Q: A phenylalanine on one of the target's helices, next to an exposed strand, stands out at this site. The target is a thioesterase from Alphaproteobacteria, and the binder is a 66-residue minibinder.

Target: MTRHPPGKRADYRWFHTITTRWMDNDVFAHVNNVNYFSYFDTAVTLYEMTEQVVGLLEGPVHCVVAEVACRYHASLAFPDVVHVGIRVASIGRSSVRYEIGVFRNDEDVASAEGHFVHVFVERGAQKPVRIPDDARAKLERIAATGDLLKDQ

Starting binder: GSARIEATVEDDDEGKPILEARAVFTYDPDDPDDPTVTAAEGIAAALEFLAEFKAQRPRHAVLVVN

Backbone model:
Amino acid sequence: MTRHPPGKRADYRWFHTITTRWMDNDVFAHVNNVNYFSYFDTAVTLYEMTEQVVGLLEGPVHCVVAEVACRYHASLAFPDVVHVGIRVASIGRSSVRYEIGVFRNDEDVASAEGHFVHVFVERGAQKPVRIPDDARAKLERIAATGDLLKDQ
Amino acid sequence: GSARIEATVEDDDEGKPILEARAVFTYDPDDPDDPTVTAAEGIAAALEFLAEFKAQRPRHAVLVVN
């Protein structure tokens, strides 16, 4: 169940661009939309790595996926360019909820929208831990609105 | 760990069919030998499920992966 109408590019705070490949289309529909969860995972992982929110392969803390969801409005196909926008919707003690929009080519209305929840855990024991202060500060930089932070 | 993957098709206010999909991943924190379903494994299972869901065109389906 989604609480929001389809979003606009301006609603999102951090973007990654993925180019589609001819081999990713099926012959019937030229559709690549079954890979949207992979796009979500890629964009969130790249954000966290690029902004050093967590050490991807090392360090005492990493993230595990607790939830992913997607609502699909329009199809993608080669040679579409896919822009994946993310924002932080909420930050809990050990979890972060990203909201994600997928934008086809130059379109301003999302082709798909969803969310992605990461939980910060100890790398060995996989026990949830408090989000480190520096990671929290980085996540706050891409928060959707000030209203998000007031609800906490 | 486990994953629960659910997909539905519901019409929007204009009668257009809209696919929604959600995957929730859990593990047992009290079992030190419980392997965590990795993001890659959980997402791959969800992609396979959604491909089948779209091919058969049901209105609702659930997959549980343990």
């Amino acid at each position: 169940m989604t609480r929001h109408p389809p979003g606009k590019r301006a609603d999102y705070r951090w973007f990654h661009t993925i180019t589609t490949r001819w081999m990713d289309n099926d012959v019937f529909a030229h559709v690549n939309n079954v890979n949207y969860f992979s796009y979500f995972d890629t964009a969130v992982t790249l954000y966290e790595m690029t902004e050093q929110v967590v050490g991807l392969l090392e360090g005492p803390v990493h993230c595990v996926v607790a939830e992913v969801a997607c609502r699909y409005h329009a199809s993608l196909a080669f040679p579409d360019v896919v822009h994946v926008g993310i924002r932080v919707a909420s930050i809990g003690r050990s979890s972060v909820r990203y909201e994600i929009g997928v934008f086809r080519n130059d379109e301003d209305v999302a082709s798909a929208e969803g969310h992605f929840v990461h939980v910060f855990v100890e790398r060995g024991a996989q026990k949830p831990v408090r989000i480190p202060d520096d990671a929290r500060a980085k996540l706050e930089r891409i928060a959707a609105t000030g209203d998000l932070l007031k609800d906490q | 760990g486990s994953a629960r993957i659910e997909a539905t098709v519901e019409d929007d206010d204009e009668g257009k069919p809209i696919l929604e999909a959600r995957a929730v991943f859990t593990y047992d924190p009290d079992d030190p030998d419980d392997p965590t379903v990795t993001a890659a494994e959980g997402i791959a299972a969800a992609l396979e499920f959604l491909a089948e869901f779209k091919a058969q065109r049901p209105r609702h389906a659930v997959l549980v992966v343990n």

How do they meet?

A: The binder's second strand pairs with the target's strand, while its helix rests against that phenylalanine, Phe37. All structures and effects here come from computation, with nothing measured experimentally. Each round makes swaps in the best binder so far, the template, and is judged against it.

Q: The first round is R22K. Arg22 lies against the target's Glu67 and Ala69 and forms a salt bridge with Glu67. What happens?

A: Predicted binding is essentially unchanged, so the template stays. Lys22 keeps those contacts, suggesting that either positive side chain suits the glutamate.

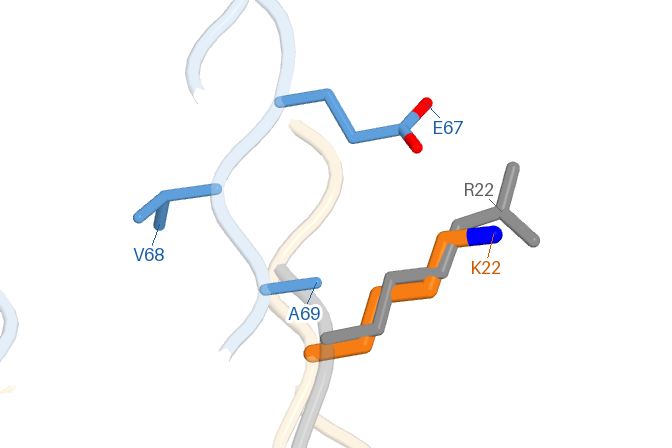
R22K beside target Glu67, Val68 and Ala69, with the old side chain gray, the new one orange and target residues blue. Only one of the repeated predictions is pictured each time, with dashes for its possible hydrogen bonds; a bond that most other predictions lack is treated as absent in the text.

Q: What about I18F with L19N? Ile18 touches target Arg71, and Leu19 meets target Tyr72 through both packing and a backbone hydrogen bond.

A: The pair scores far below the template and has no reliable placement. Losing leucine's nonpolar contact may matter, but the two effects cannot be separated.

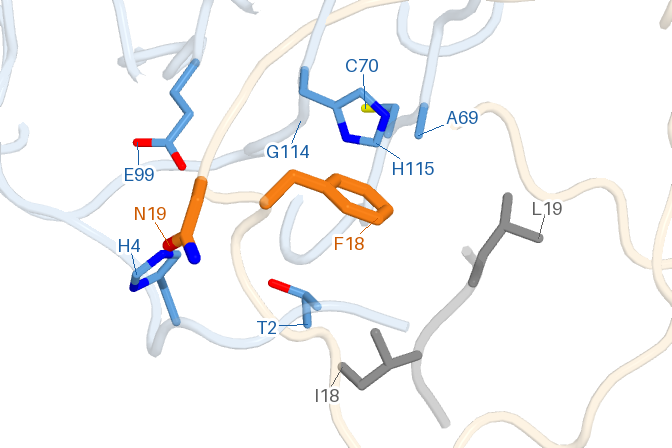
I18F and L19N overlaid on the template's pose, near target Thr2, His4, Ala69 and Cys70.

Q: Lys16 hydrogen-bonds to the backbone of target His73. How does K16Y fare?

A: It is predicted to diminish binding sharply, and the binder's position becomes uncertain. Perhaps a rigid ring cannot reach that backbone as flexible lysine does.

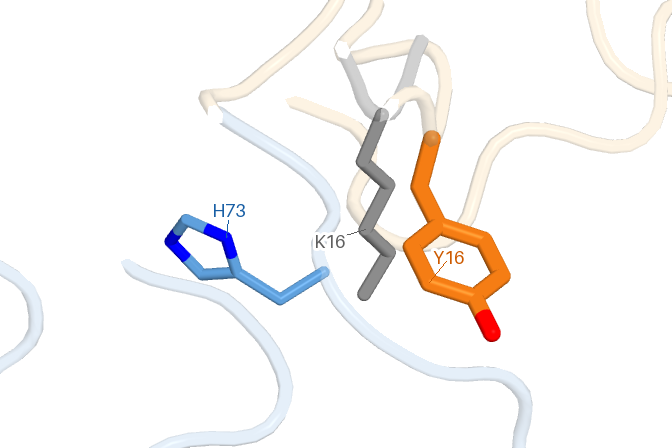
K16Y overlaid on the template's pose, beside target His73.

Q: And Y27Q? Tyr27, in a binder loop, hydrogen-bonds to the backbone of target Gln126.

A: Predicted binding is reduced. No dependable arrangement emerges, so the contacts cannot say why.

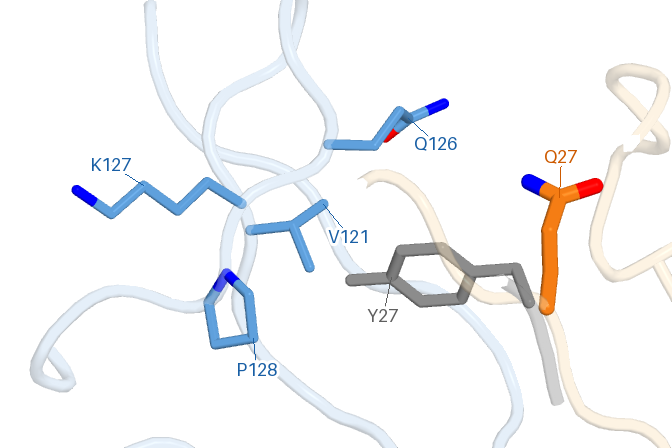
Y27Q overlaid on the template's pose, near target Val121, Gln126, Lys127 and Pro128.

Q: On the binder's helix, Ala39 touches target Val65. What does A39L do?

A: It is computed to be strongly favorable and becomes the template. Leu39 reaches the target's Asp41 and Phe116 as well as Val65, probably filling a largely nonpolar space that alanine leaves empty. Binder Ile43 also gains contact with target Val34 and Ser38, although binder Glu20 loses its salt bridge to target Arg71.

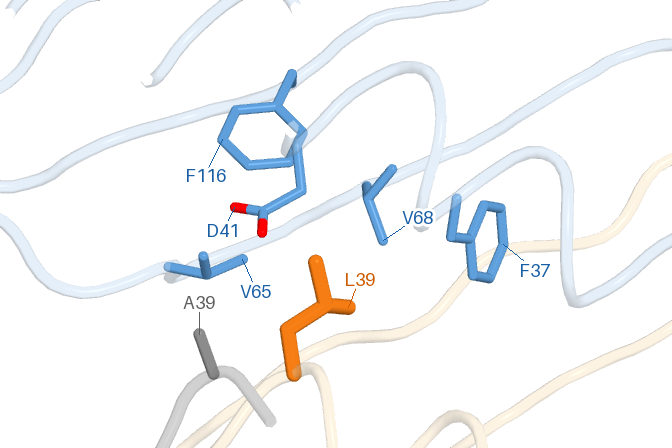
A39L among target Phe37, Asp41, Val65, Val68 and Phe116.

Q: Next come F25K and D30G. Phe25 rests on target Val65 and Ala66 and pairs with the latter's backbone, while Asp30, in a loop, forms a salt bridge with target Lys127.

A: Predicted binding is greatly reduced, with no trustworthy pose. A charge on a nonpolar patch, a missing salt bridge or a looser loop could each contribute.

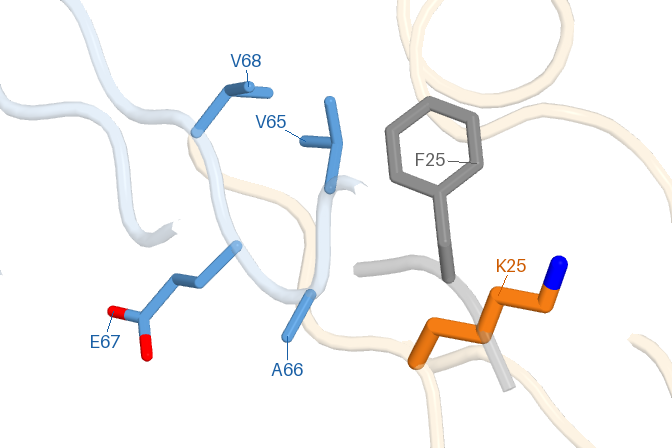
F25K beside target Val65, Ala66, Glu67 and Val68.

Q: What of A21F with Y27S? Ala21 pairs with the backbone of target Cys70 and touches Tyr72, and Tyr27 leans on and hydrogen-bonds to target Gln126.

A: This variant scores below the template. Phe21 adds contact with target Val34 and Phe37, but Ser27 has no lasting partner, and binder Pro29 leaves target Lys127 and Pro128. Either an oversized ring or the lost loop contacts might be responsible.

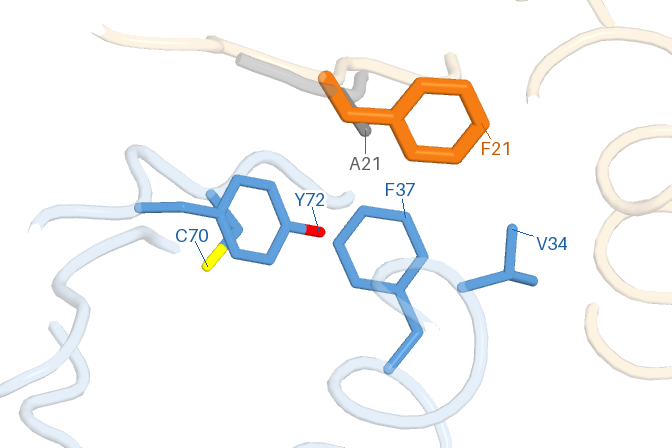
A21F among target Val34, Phe37, Cys70 and Tyr72.

Q: And A21I with A23M? Ala21 sits as before, and Ala23 makes only a backbone hydrogen bond to target Val68.

A: Predicted binding is improved, and both swaps join Leu39 in the template. The backbone pairing holds, while Ile21 touches the target's Asn33, Phe37 and Tyr72, and Met23 its Phe37 and Val68. Together they probably bury more nonpolar surface between the target's strand and helix, though neither can be credited alone.

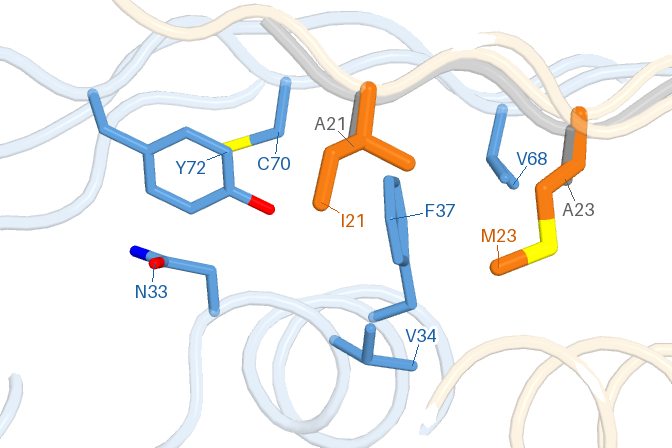
A21I and A23M among target Asn33, Phe37, Val68 and Tyr72.

Q: How about R22K with L39K? Arg22 forms its salt bridge to target Glu67, and Leu39 now nestles among target Asp41, Val65, Val68 and Phe116.

A: The combination is computed to be highly unfavorable. Lys22 keeps the bridge, and Lys39 makes one with target Asp41 but loses Val68 and Phe116. Since R22K alone is neutral on the earlier template, L39K is the likelier cause: a charge pair apparently cannot replace the nonpolar packing.

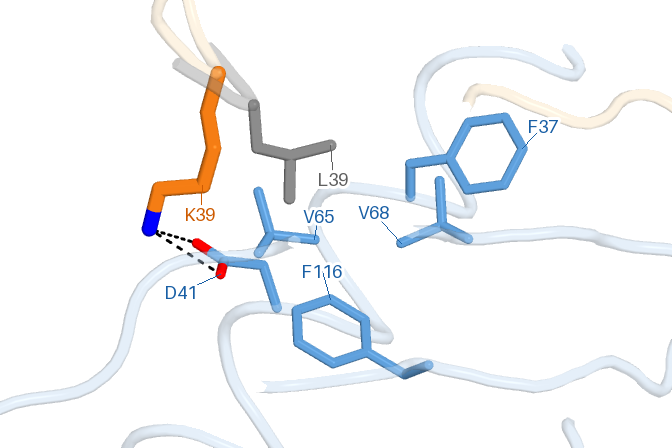
L39K among target Asp41, Val65, Val68 and Phe116.

Q: In this template, Ile18 only grazes target Arg71, Tyr72 and His73. What follows from I18D?

A: It scores about level with the template and is not kept. Asp18 forms a salt bridge with target Arg3, which may only repay the cost of drawing the charges away from water.

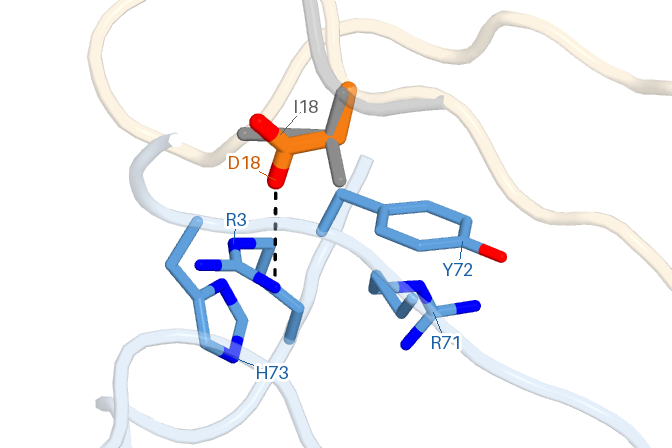
I18D near target Arg3, Arg71, Tyr72 and His73.

Q: The next round combines F25W and L47I. Phe25 covers target Val65 and Ala66, and Leu47, on the binder's helix, touches target Val34.

A: Together they are predicted to diminish binding. Trp25 extends to target Glu67 and Val68, but Ile47 hardly reaches the target. Binder Tyr27 also loses target Gln126, and binder Leu39 loses target Val65. The larger ring may disturb its neighbors, though the isoleucine could share the blame.

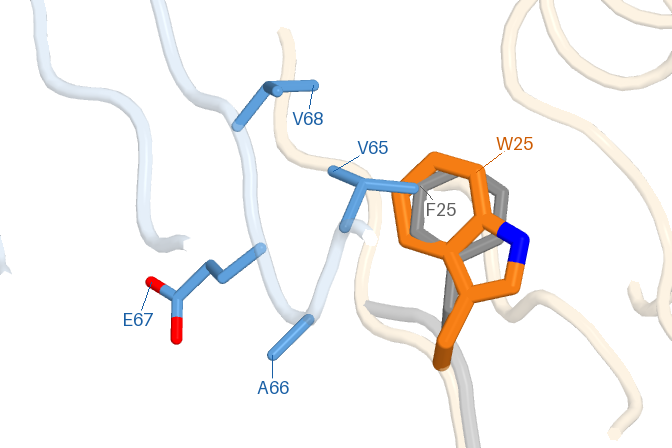
F25W along target Val65, Ala66, Glu67 and Val68.

Q: What about L19W with L39V? Leu19 contacts target Asn33 and Tyr72, and Leu39 occupies the hollow by target Val68 and Phe116.

A: Predicted binding is reduced. Trp19 retains target Tyr72 but not Asn33, and Val39 trades target Val68 for Phe37. The shorter valine may fill the hollow less well, but its effect is not isolated.

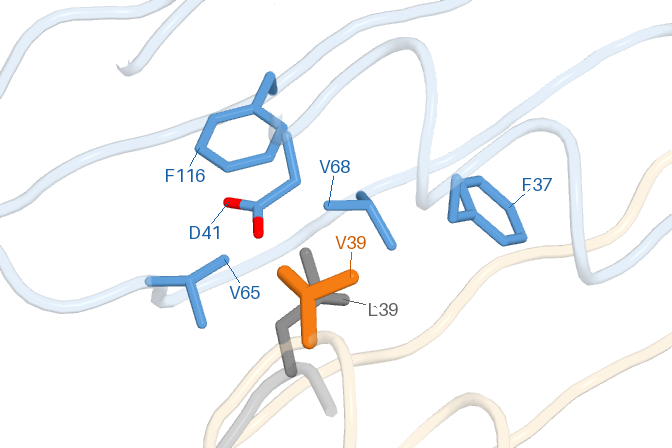
L39V among target Phe37, Asp41, Val65, Val68 and Phe116.

Q: And P29D with L50M? Pro29, in the binder's loop, touches target Pro128, while Leu50, on its helix, meets target Asn33 and Val34.

A: The pair is computed to be roughly neutral, so the template stands. Asp29 merely brushes the target, and Met50 keeps only target Val34, suggesting that the lost contacts count for little.

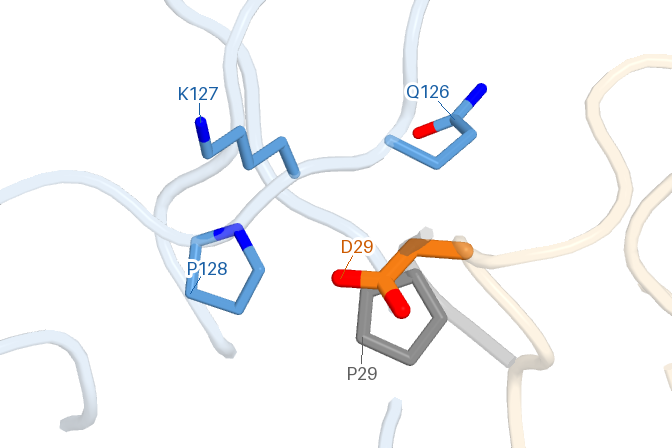
P29D near target Gln126, Lys127 and Pro128.

Q: What does Y27S do alone, given Tyr27's packing and hydrogen bond with target Gln126?

A: Predicted binding is about unchanged, and tyrosine stays. Ser27 makes no stable contact, so that link appears dispensable here. This points toward Phe21 as the trouble in the earlier pair, albeit on another template, and leaves the glutamine result unexplained.

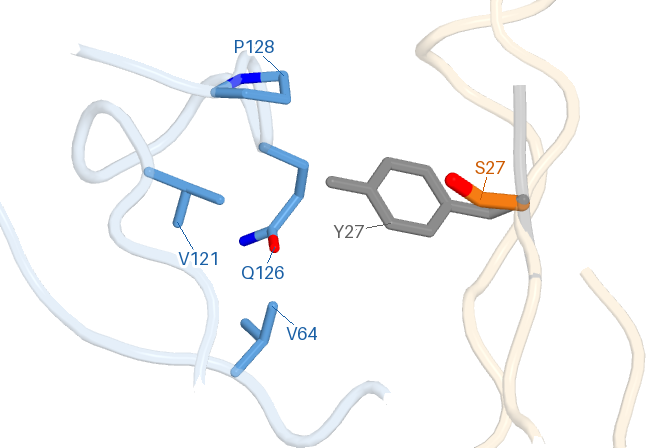
Y27S near target Val64, Val121, Gln126 and Pro128.

Q: Then there is E20D with L50V. Glu20 lies against target Arg71, and Leu50 against target Asn33 and Val34.

A: The variant scores alongside the template without replacing it. Asp20 scarcely meets the target, and Val50 holds only target Val34. Both positions seem to tolerate shorter side chains.

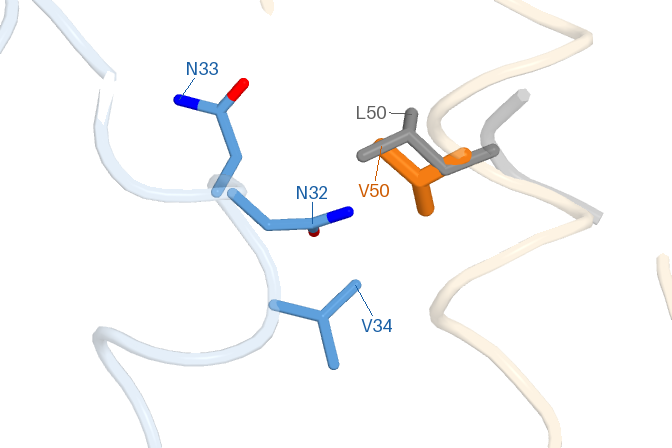
L50V beside target Asn32, Asn33 and Val34.

Q: Ile21 touches target Asn33, Phe37 and Tyr72. How does I21V compare?

A: Predicted binding is much the same, and isoleucine remains. Val21 loses target Asn33 but keeps Phe37 and Tyr72, so the aromatic partners are probably the more important ones.

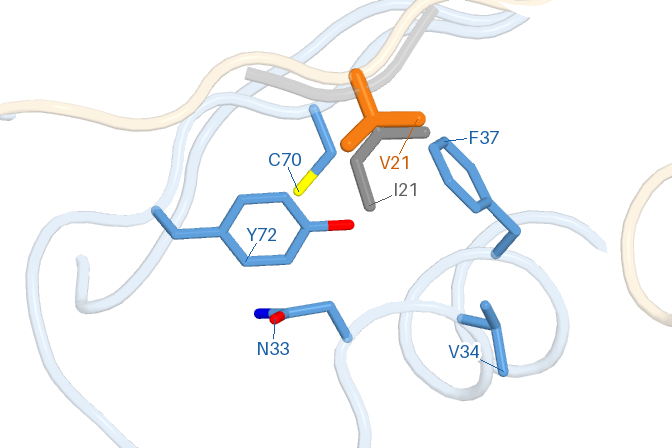
I21V among target Asn33, Phe37, Cys70 and Tyr72.

Q: On the binder's helix, Ile43 rests on target Val34 and Phe37. What about I43Q?

A: It is computed to be about neutral and is not adopted. Gln43 preserves both contacts and hydrogen-bonds to target Ser38, which may offset the cost of burying a polar group.

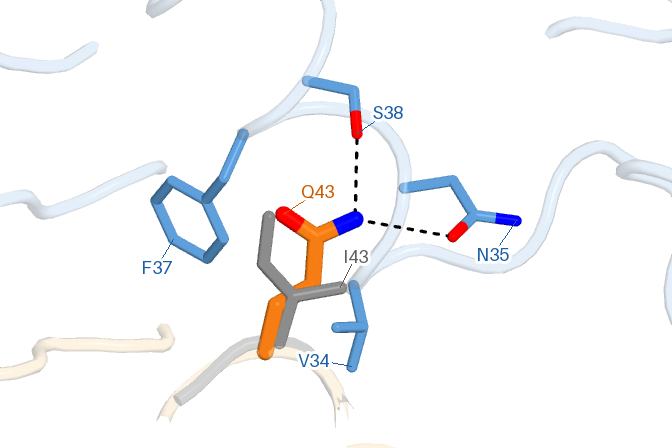
I43Q beside target Val34, Phe37 and Ser38.

Q: And E20I with I43R, where Glu20 touches target Arg71 and Ile43 sits on that same patch?

A: This round scores far below the template. Ile20 still meets target Arg71, but Arg43 finds no steady partner, and the binder shifts, shedding contacts with target Asn33 and Val34. A long, charged side chain probably suits this nonpolar patch poorly, though neither swap is tested alone.

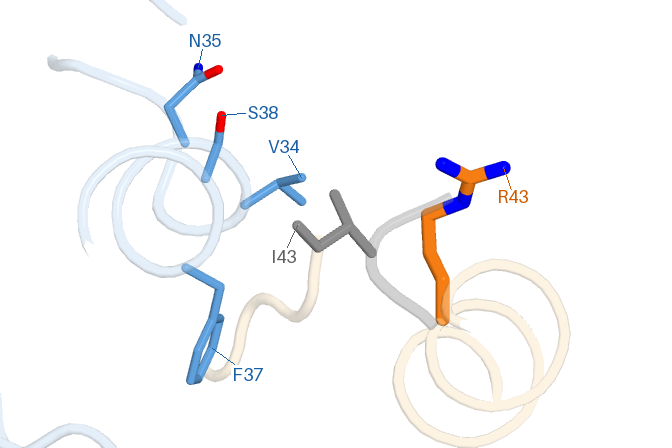
I43R near target Val34, Asn35, Phe37 and Ser38.

Q: Leu47 leans on target Val34. What comes of L47Q?

A: Predicted binding is effectively unchanged, so leucine stays. Gln47 keeps that contact and adds a hydrogen bond to target Asn35, perhaps just replacing one with water.

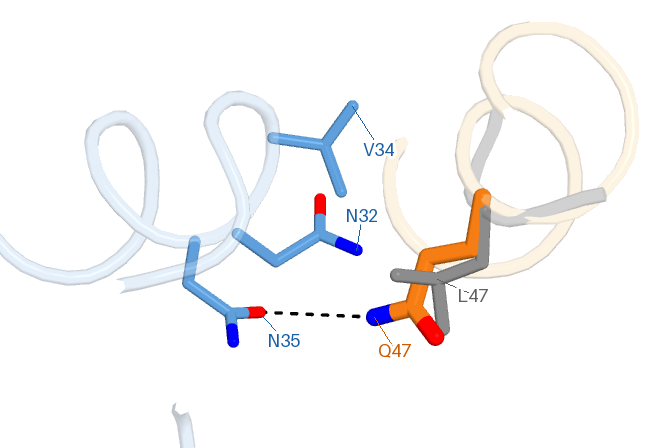
L47Q beside target Asn32, Val34 and Asn35.

Q: Which design comes out best overall?

A: The template carrying A21I, A23M and A39L, which scores far above the start and has a confidently predicted interface.

Final binder: GSARIEATVEDDDEGKPILEIRMVFTYDPDDPDDPTVTLAEGIAAALEFLAEFKAQRPRHAVLVVN

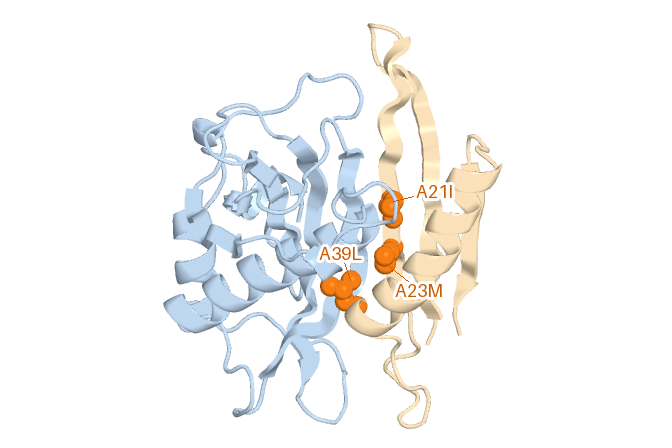
The final complex, with the target pale blue, the binder pale orange and the side chains from A21I, A23M and A39L as orange spheres.

Q: So what does this target want from a binder?

A: The predictions favor a strand whose residues 19, 21, 23 and 25 pair with the backbone of target Tyr72, Cys70, Val68 and Ala66, backed by well-sized nonpolar side chains. The clearest preference is leucine at binder position 39, against target Val65, Val68 and Phe116. Next comes isoleucine or valine at binder position 21 together with methionine at 23, covering target Phe37.

Elsewhere on the binder, they favor keeping Lys16 and, less certainly, Leu19 and Phe25. Position 22 accepts arginine or lysine, and 43 and 47 accept glutamine that preserves the packing, but added hydrogen bonds and salt bridges bring no predicted gain. The swaps to avoid are tyrosine at 16, glutamine at 27 and, judging from paired changes, positive charges at 25, 39 or 43 and bulkier aromatic side chains at 19, 21 or 25.